Antibody substitutions at the surface of bacterial KhpA

The surface that this antibody covers on KhpA, a bacterial RNA-binding protein, is made of helices, a glycine-rich loop between them and the edge of a neighboring strand. It mixes exposed hydrophobic side chains with charged ones and with backbone groups available for hydrogen bonding. All structures and effects on binding described here are inferred by computation, not measured.

Target sequence: MKTLVEHIAMALVDHPDDVRVSEHDDGHSLHIELSVHPDDMGKVIGKQGRTAKALRSVVYAAATKQKRRVRLDIID

Starting antibody, heavy-chain and light-chain variable domains: VH: QVHLVQSGAEVKKPGASVKVSCKASGYTFTSHYIHWVRQAPGQRLEWMGWINPYDGETRYSQKFQDRVTITRDTSASTAYMELSSLRSEDTAVYYCALNLSVFPWDPFDIWGQGTMVTVSS VL: DIVMTQSPDSLAVSLGERATINCKSSQNLFNSDDNINLLAWYQQKPGQPPKLLFYWASFRESGVPDRFSGSGSGTDFTLTISSLQAEDVAVYYCHQNSEDPSTFGGGTKVEIK

This is the structural model for those sequences.
């Protein structure tokens, strides 16, 4: 999941070198933290952001296939 | 540990306004919508609206659109719900809630403790 | 708006017996793109906020006991408690957040007979 999130975020932001992802698994849900350049934050936050929609759709499809809940948090 | 902590109970007269706060901790405040939901005594839960804390964009239930204002203070990690022109039927517990899932249509998994607002003459 | 209709309004069940709660939505909650039903169940005890039990109709939230199960699809959904315990006395709500306004069922109060 981490590598998938990194790849998609890097492809969709203006500053791919600033993308950082961490992943924590508690056995029931997967917590993913995504950090992006400040100028890219608007692209990844909100229901209406095109980058956010693309990222969430892919992560959601993978999570549904594994029957797991995934938390995605965008961190500063 | 994600927490939503709300302001204390309020007693108001008809025609007044109330502003309830919801302080968030344990996650990045700007990355998840805050929803407001109320529950009158013995009644079902009723969604009032949401705010995107990143840019302040809001959407309100048509029922409340003329009287509700949802705002936030990103430096305080706090959302606010203000309801104006209060009536006795606005007596309810008001909750803030959020969804930490990647899917924006998933249900609310984190809830504030609730704020009782009583409107009486 | 999507109307959520629960039945029964109240239910009295002996300890250790099965409790069954039904929810009907006025619109199909099946999301074909992700192959899930966008229906949730909450438990609410007096003086407390709702507690999430199930998401996607049948997926159990962490910490929810195995005696609880969620089932159904489309417009018809069921929450079942296979062996009622004292701590299960609460009001149960179904919920959709697939479109604004987010809407809840009228609730089902579960009591011990």

Residues are numbered sequentially along each chain. At the start, the first heavy-chain loop meets the target strand at Leu72 to Ile74, the second covers target Met41, Gly42 and Ile45, and the third places Val102 among target Val59, Tyr60, Val70 and Leu72. Light-chain residues gather around target Tyr60 and Arg69. Each variant is compared with the parent, the best design up to that point.

1. Heavy-chain Thr28 to Ser, Ser31 to Lys, Tyr33 to Arg and Phe103 to Ile are together strongly disfavored by the calculation. No reliable pose emerges. In the parent, Thr28 and Ser31 hydrogen-bond to the target strand, Tyr33 lies against target Gly46 and Lys47, and Phe103 touches target Tyr60. Adding positive charges near an already basic loop may be part of the cost.

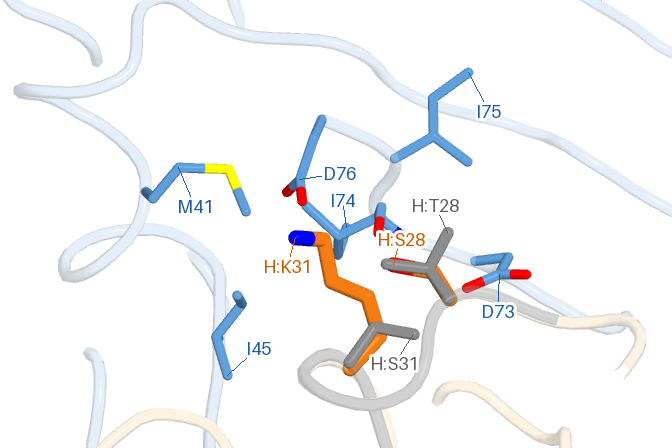
Heavy-chain Ser31 to Lys and Thr28 to Ser, overlaid on the parent's pose near target Asp73 and Ile74, with old side chains gray, new ones orange and target residues blue. Here and below, any dashes link polar atoms that lie close in one sampled model; the text follows the consensus of the predictions, so the two can differ.

2. The calculation disfavors heavy-chain Thr30 to Glu and Val102 to Leu with light-chain Asp34 to Glu and Glu61 to Asp. The variant's placement is too uncertain to read contacts from. Leucine may fit poorly in the hydrophobic site occupied by Val102, and the shorter aspartate may not reproduce the salt bridge from Glu61 to target Arg69.

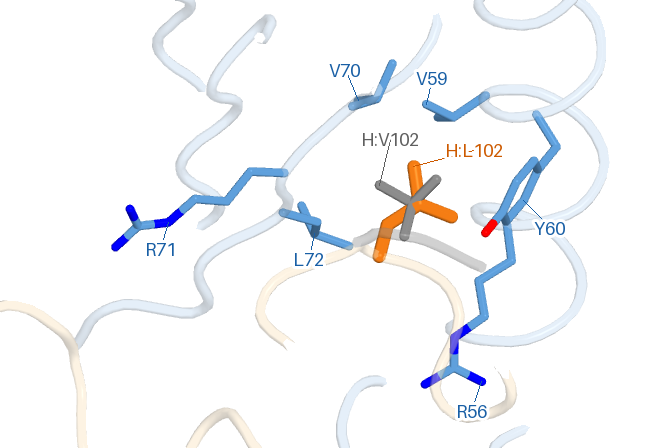
Heavy-chain Val102 to Leu among target Val59, Tyr60, Val70 and Leu72.

3. Heavy-chain Asp55 to Tyr with light-chain Asp34 to Asn is strongly favored and becomes the parent. Asp55 had no lasting contact, whereas tyrosine rests on target Gly46 and Lys47, plausibly because a flat ring can approach a glycine's backbone closely. The neutral Asn34 keeps target Tyr60 and adds Thr64. Heavy-chain Thr28 also gains a hydrogen bond to target Asp73, while Tyr33 releases target Lys47. The credit cannot be divided between the substitutions.

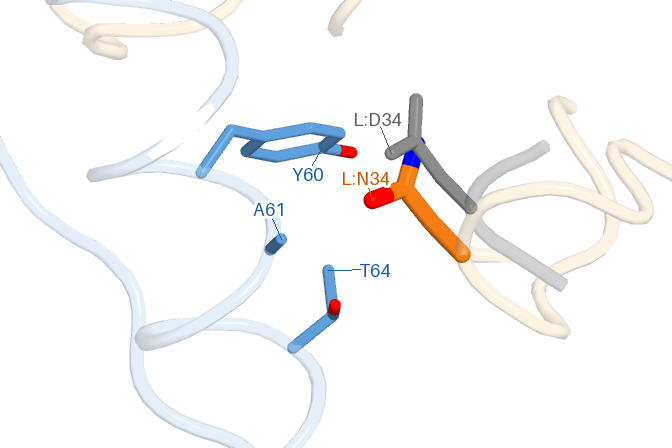
Light-chain Asp34 to Asn beside target Tyr60, Ala61 and Thr64.

4. Combining heavy-chain Asn52 to Phe, Leu100 to Ile and Phe103 to Met with light-chain Asn35 to Asp is favored, and all four are carried forward. Asn52 only grazed target Gly46, but phenylalanine packs against target Ile45, a natural hydrophobic partner. Ile100 keeps the contact with target Arg71, and the flexible Met103 trades target Ala52 for Arg56 while retaining Tyr60. Position 35 makes no stable contact either way. Heavy-chain Trp105 also engages target Tyr60, so improved packing is a likely explanation.

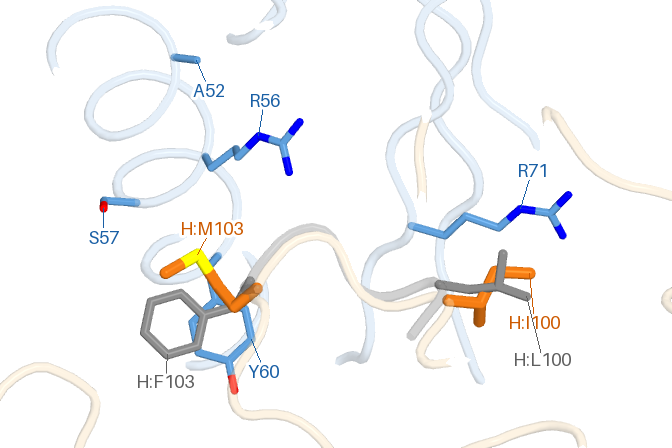
Heavy-chain Phe103 to Met and Leu100 to Ile, with target Arg56, Tyr60 and Arg71.

5. Heavy-chain Ser31 to Ala, Tyr54 to Asp and Asp106 to Glu, plus light-chain Tyr55 to Trp, give a strongly disfavored variant. Glu106 preserves the contacts with target Tyr60 and Arg69, and Trp55 adds target His28. However, Ala31 loses the hydrogen bond to the backbone of target Ile74, and Asp54 gives up the packing on target Met41 and Ile45. A small charged group is probably poor cover for that hydrophobic patch.

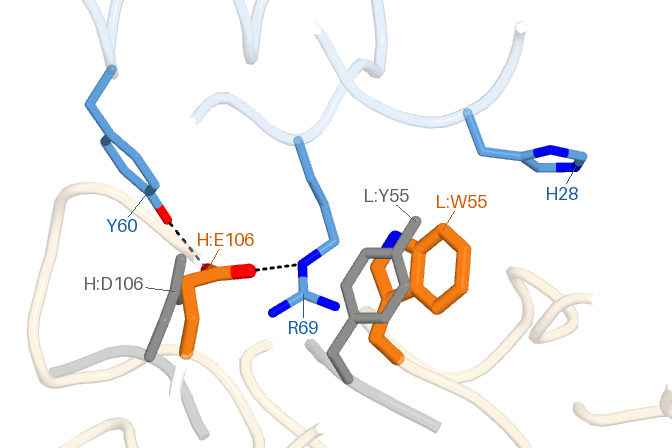
Heavy-chain Asp106 to Glu and light-chain Tyr55 to Trp near target His28, Tyr60 and Arg69.

6. Heavy-chain Thr28 to Ser, Ser31 to Thr and Ser101 to Thr with light-chain Asn34 to Tyr are disfavored. Ser28 hydrogen-bonds to the backbone of target Ile74 instead of to Asp73, and Thr31 leaves Ile74 for target Ile45 and Arg56. Position 101 remains marginal. Tyr34 spreads over target Tyr60, Ala61 and Thr64, but this apparently cannot offset the rearranged strand contacts and the lost salt bridge from heavy-chain Asp106 to target Arg69.

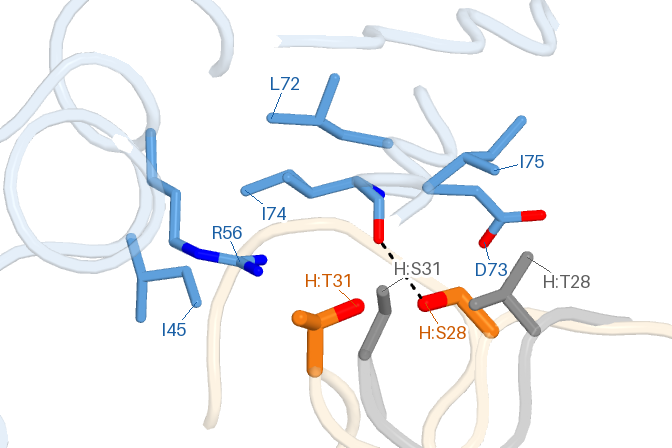
Heavy-chain Ser31 to Thr and Thr28 to Ser, with target Ile45, Arg56, Asp73 and Ile74.

7. With heavy-chain Ser101 to Arg and light-chain Phe59 to Trp, the calculation strongly disfavors the design. The antibody adopts a different pose, and position 59 moves from target Lys67 to Ser29, Arg69 and Arg71. Where serine made only slight contact, Arg101 forms a salt bridge with target Asp73 but also sits near the like charge of target Arg71, which may undercut the benefit.

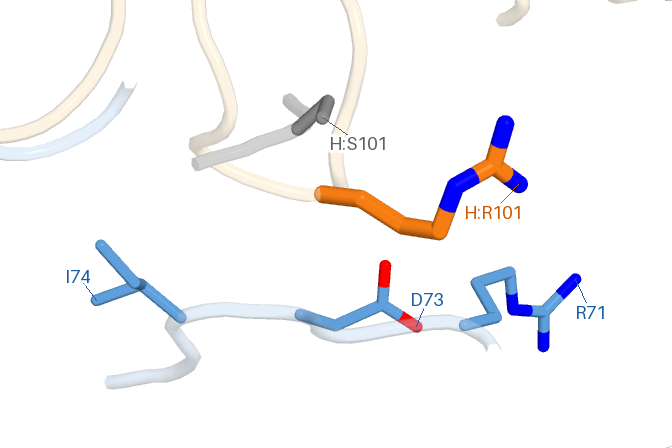
Heavy-chain Ser101 to Arg near target Arg71 and Asp73, with the parent overlaid on the variant's pose.

8. Heavy-chain Tyr54 to Gln paired with light-chain Ile36 to Leu is strongly disfavored. Glutamine keeps target Ile45 but loses Met41, and Leu36 leaves target Tyr60 to merely brush Lys67. Heavy-chain Phe52 also comes off Ile45, and Thr28 loses its hydrogen bonding to target Asp73. As in variant 5, a polar replacement at position 54 seems to cover the patch less well than a ring.

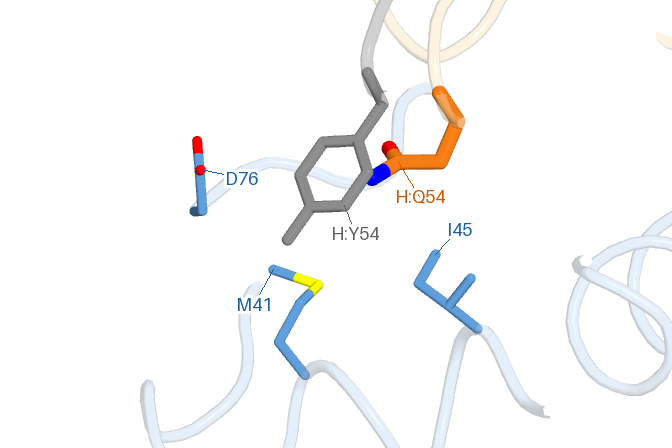
Heavy-chain Tyr54 to Gln beside target Met41 and Ile45.

9. Prolines replacing heavy-chain Thr30 and light-chain Tyr55 are strongly disfavored. Little changes in their own contacts: position 30 stays clear of the target, and position 55 still touches target Arg69. Proline restricts the backbone and cannot donate a backbone hydrogen bond, so the cost may be indirect. Nearby, heavy-chain Thr28 loses its backbone bond to target Asp73, and Ser31 its bond to target Ile74.

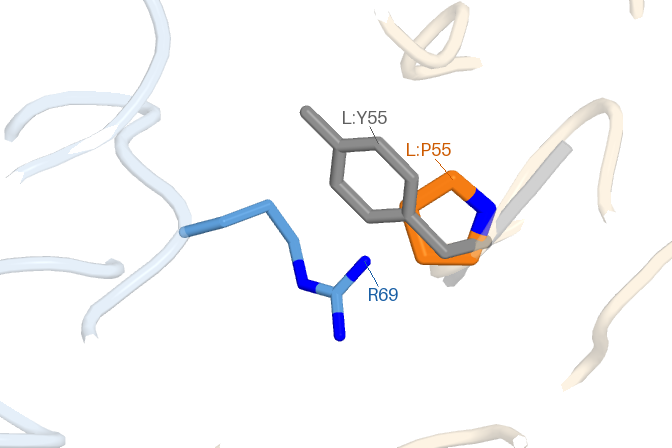
Light-chain Tyr55 to Pro beside target Arg69.

10. The calculation strongly disfavors heavy-chain Ile100 to Pro with Asp106 to Lys. It finds no dependable arrangement for the complex. In the parent, Ile100 lies against target Arg71, while Asp106 hydrogen-bonds to target Tyr60 and pairs with Arg69. Lysine would turn that attraction into repulsion, and proline may distort the loop.

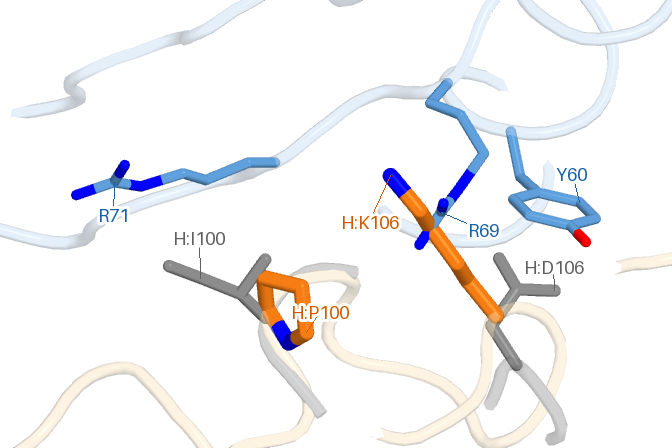
Heavy-chain Asp106 to Lys and Ile100 to Pro, overlaid on the parent's pose near target Tyr60, Arg69 and Arg71.

11. Heavy-chain Gly26 to Val, Ser31 to Phe and Tyr55 to Trp, together with light-chain Ser62 to Gly, are strongly disfavored. Val26 loses the backbone hydrogen bond to target Arg71, and Phe31 packs on target Ile45 and Ile74 but no longer hydrogen-bonds to Ile74. Trp55 shifts from target Ile45, Gly46 and Lys47 to Gly49, Ala52 and Lys53, while Gly62 retains little contact with target His28. The added bulk appears not to repay the lost hydrogen bonds.

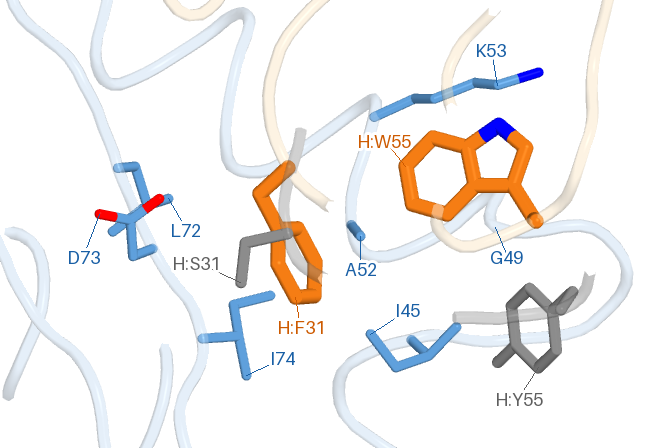
Heavy-chain Tyr55 to Trp and Ser31 to Phe, with target Ile45, Gly49, Ala52, Lys53 and Ile74.

12. Heavy-chain Ser31 to Tyr, Phe52 to Asp, Asp106 to Glu and Asp109 to Tyr also form a strongly disfavored set. Tyr31 keeps the bond to target Ile74 and adds packing, and Asp52 exchanges target Ile45 for a salt bridge with Lys53. Yet positions 106 and 109 both lose their salt bridges to target Arg69, and heavy-chain Thr28 leaves target Asp73. Those losses probably outweigh the new contacts.

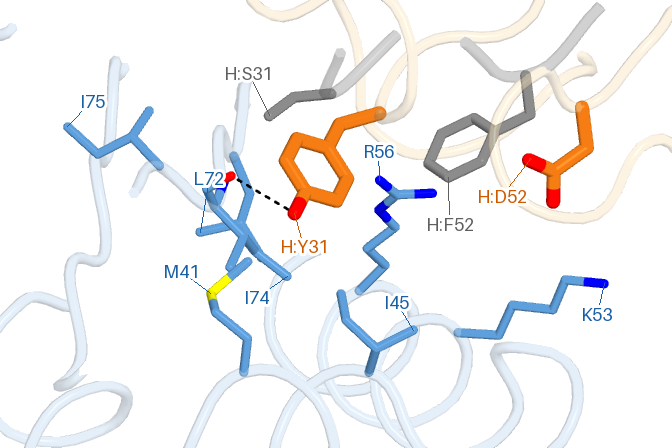
Heavy-chain Ser31 to Tyr and Phe52 to Asp, with target Ile45, Lys53, Arg56 and Ile74.

13. Heavy-chain Thr28 to Asn with Ile100 to Val is strongly disfavored by the calculation. Valine still touches target Arg71, but Asn28 gives up threonine's packing and hydrogen bonding at target Asp73. It bonds instead to the backbone of target Ile74, which heavy-chain Ser31 releases. Serine made a similar switch in variant 6, suggesting that threonine's hydroxyl and branched shape together suit this spot.

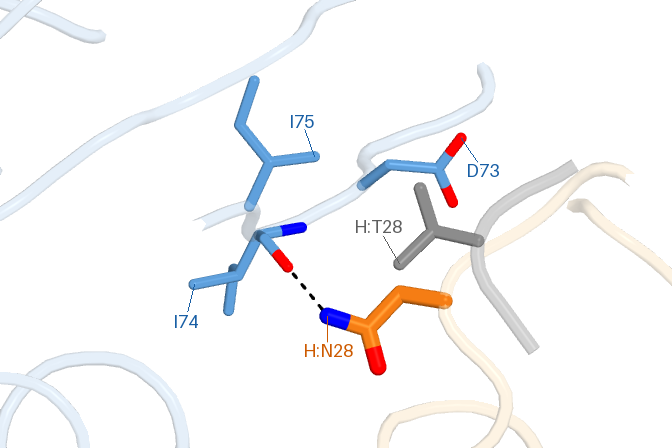
Heavy-chain Thr28 to Asn beside target Asp73, Ile74 and Ile75.

14. The calculation favors light-chain Trp56 to Gly with Phe59 to Asp, making this the new parent. Trp56 had touched target Tyr60, Thr64, Arg68 and Arg69, and Phe59 target Lys67; neither replacement makes a steady contact. Meanwhile heavy-chain Thr30 gains a hydrogen bond to target Asp76, and the backbone of Ser31 one to target Arg56, although some other heavy-chain contacts lapse. Removing the rings may let the heavy chain settle differently, but contacts alone do not explain the gain.

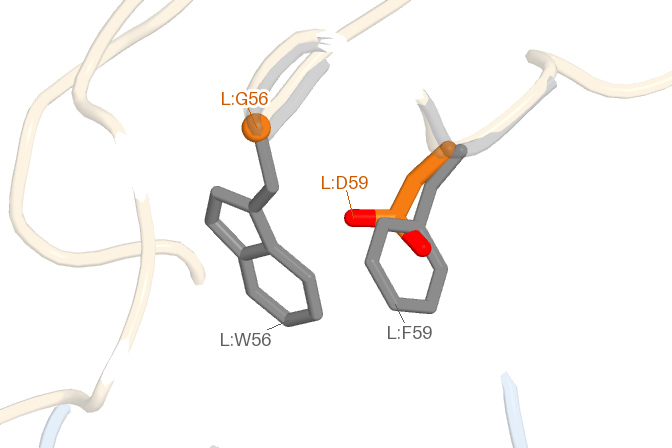
Light-chain Trp56 to Gly and Phe59 to Asp, with the preceding design overlaid on the variant's pose and no target residue near enough to draw.

15. Swapping charges through heavy-chain Glu57 to Arg and Arg59 to Glu is strongly disfavored. Arg57 still packs on target Gln48 but loses glutamate's hydrogen bond to its backbone, and position 59 stays out of contact. Arginine may be unwelcome by a loop flanked by target Lys47 and Arg50. Heavy-chain Thr28 also loses its hydrogen bonding to target Asp73.

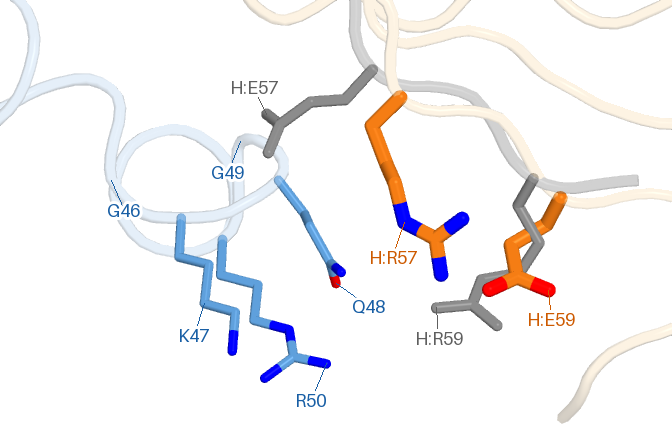
Heavy-chain Glu57 to Arg and Arg59 to Glu beside the target stretch from Gly46 to Arg50.

16. Heavy-chain Tyr27 to Asn, Phe52 to Tyr and Tyr55 to His with light-chain Tyr55 to Arg are strongly disfavored. The model cannot place this variant with confidence. Heavy-chain Phe52 and Tyr55 both covered target Ile45, which more polar rings may suit less well. The other two positions had only glancing contacts, though the light-chain arginine could repel target Arg69.

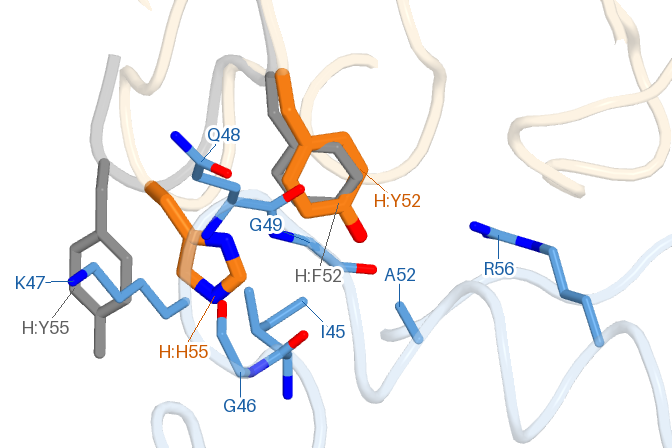
Heavy-chain Phe52 to Tyr and Tyr55 to His, overlaid on the parent's pose near target Ile45 and Gly49.

17. For heavy-chain Thr28 to Lys, Ser31 to Tyr and His32 to Trp with light-chain Tyr55 to Gln, the result is strongly disfavored. No trustworthy pose is obtained. The three heavy-chain residues had supplied hydrogen bonds to target Asp73, Ile74 and Arg56, and enlarging them all may crowd that network. The light-chain tyrosine only grazed target Arg69.

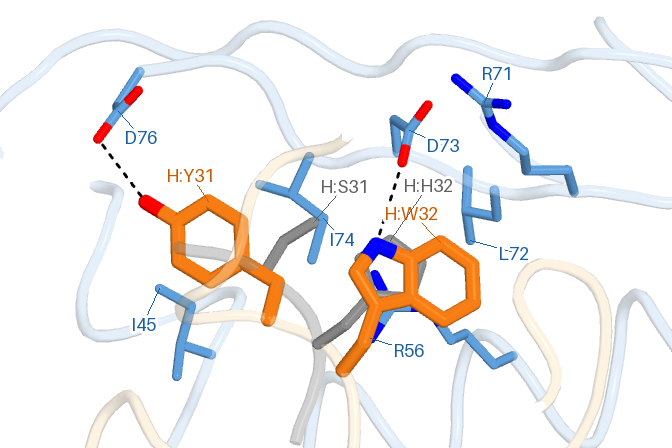
Heavy-chain Ser31 to Tyr and His32 to Trp, with target Arg56, Asp73 and Ile74.

The best design overall is variant 14, which is strongly favored over the start and has a confidently predicted interface. It carries heavy-chain Phe52, Tyr55, Ile100 and Met103, and light-chain Asn34, Asp35, Gly56 and Asp59.

Final sequence: VH: QVHLVQSGAEVKKPGASVKVSCKASGYTFTSHYIHWVRQAPGQRLEWMGWIFPYYGETRYSQKFQDRVTITRDTSASTAYMELSSLRSEDTAVYYCALNISVMPWDPFDIWGQGTMVTVSS VL: DIVMTQSPDSLAVSLGERATINCKSSQNLFNSDNDINLLAWYQQKPGQPPKLLFYGASDRESGVPDRFSGSGSGTDFTLTISSLQAEDVAVYYCHQNSEDPSTFGGGTKVEIK

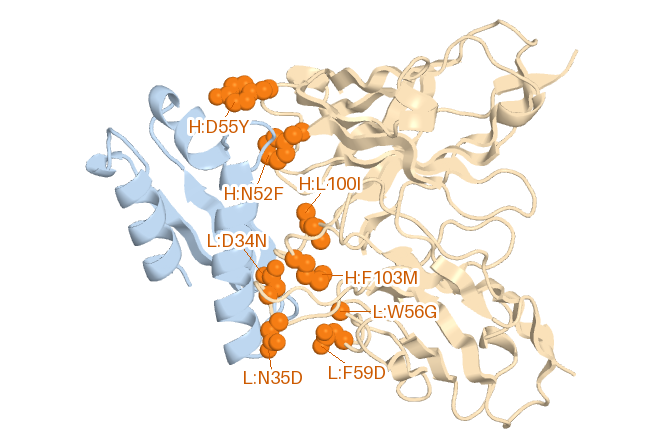
The final complex, with the target pale blue, the antibody pale orange and side chains that differ from the start as orange spheres.

What do the predictions favor against KhpA? Since substitutions were always tested in groups, preferences at single positions are inferences. The target strand appears to want compact hydrogen-bonding partners: heavy-chain Gly26 at Arg71, Thr28 at Asp73, Ser31 at Ile74 and Thr30 at the adjoining Asp76, with His32 bonding to Arg56 on the helix. The patch at target Met41 and Ile45 suits aromatic cover from heavy-chain Phe52, Tyr54 and Tyr55, while Tyr33 and Glu57 hydrogen-bond to the neighboring loop's backbone.

In the center, the models favor hydrophobic side chains. Heavy-chain Val102 fits among target Val59, Tyr60 and Leu72 and pairs its backbone with Val70, while Met103, Pro104 and Trp105 surround target Tyr60 and Ile100 rests on target Arg71. Target Arg69 takes acidic partners, heavy-chain Asp109 and light-chain Glu61. Light-chain Asn34 hydrogen-bonds to target Ser57, and the rings at light-chain positions 56 and 59 appear dispensable.

The calculations argue against bulky replacements in the first heavy-chain loop, more polar residues over target Ile45, the prolines tried here and new positive charges near the target's basic residues. Added contacts are not predicted to help when they come at the expense of the hydrogen bonding between heavy-chain Thr28 and target Asp73.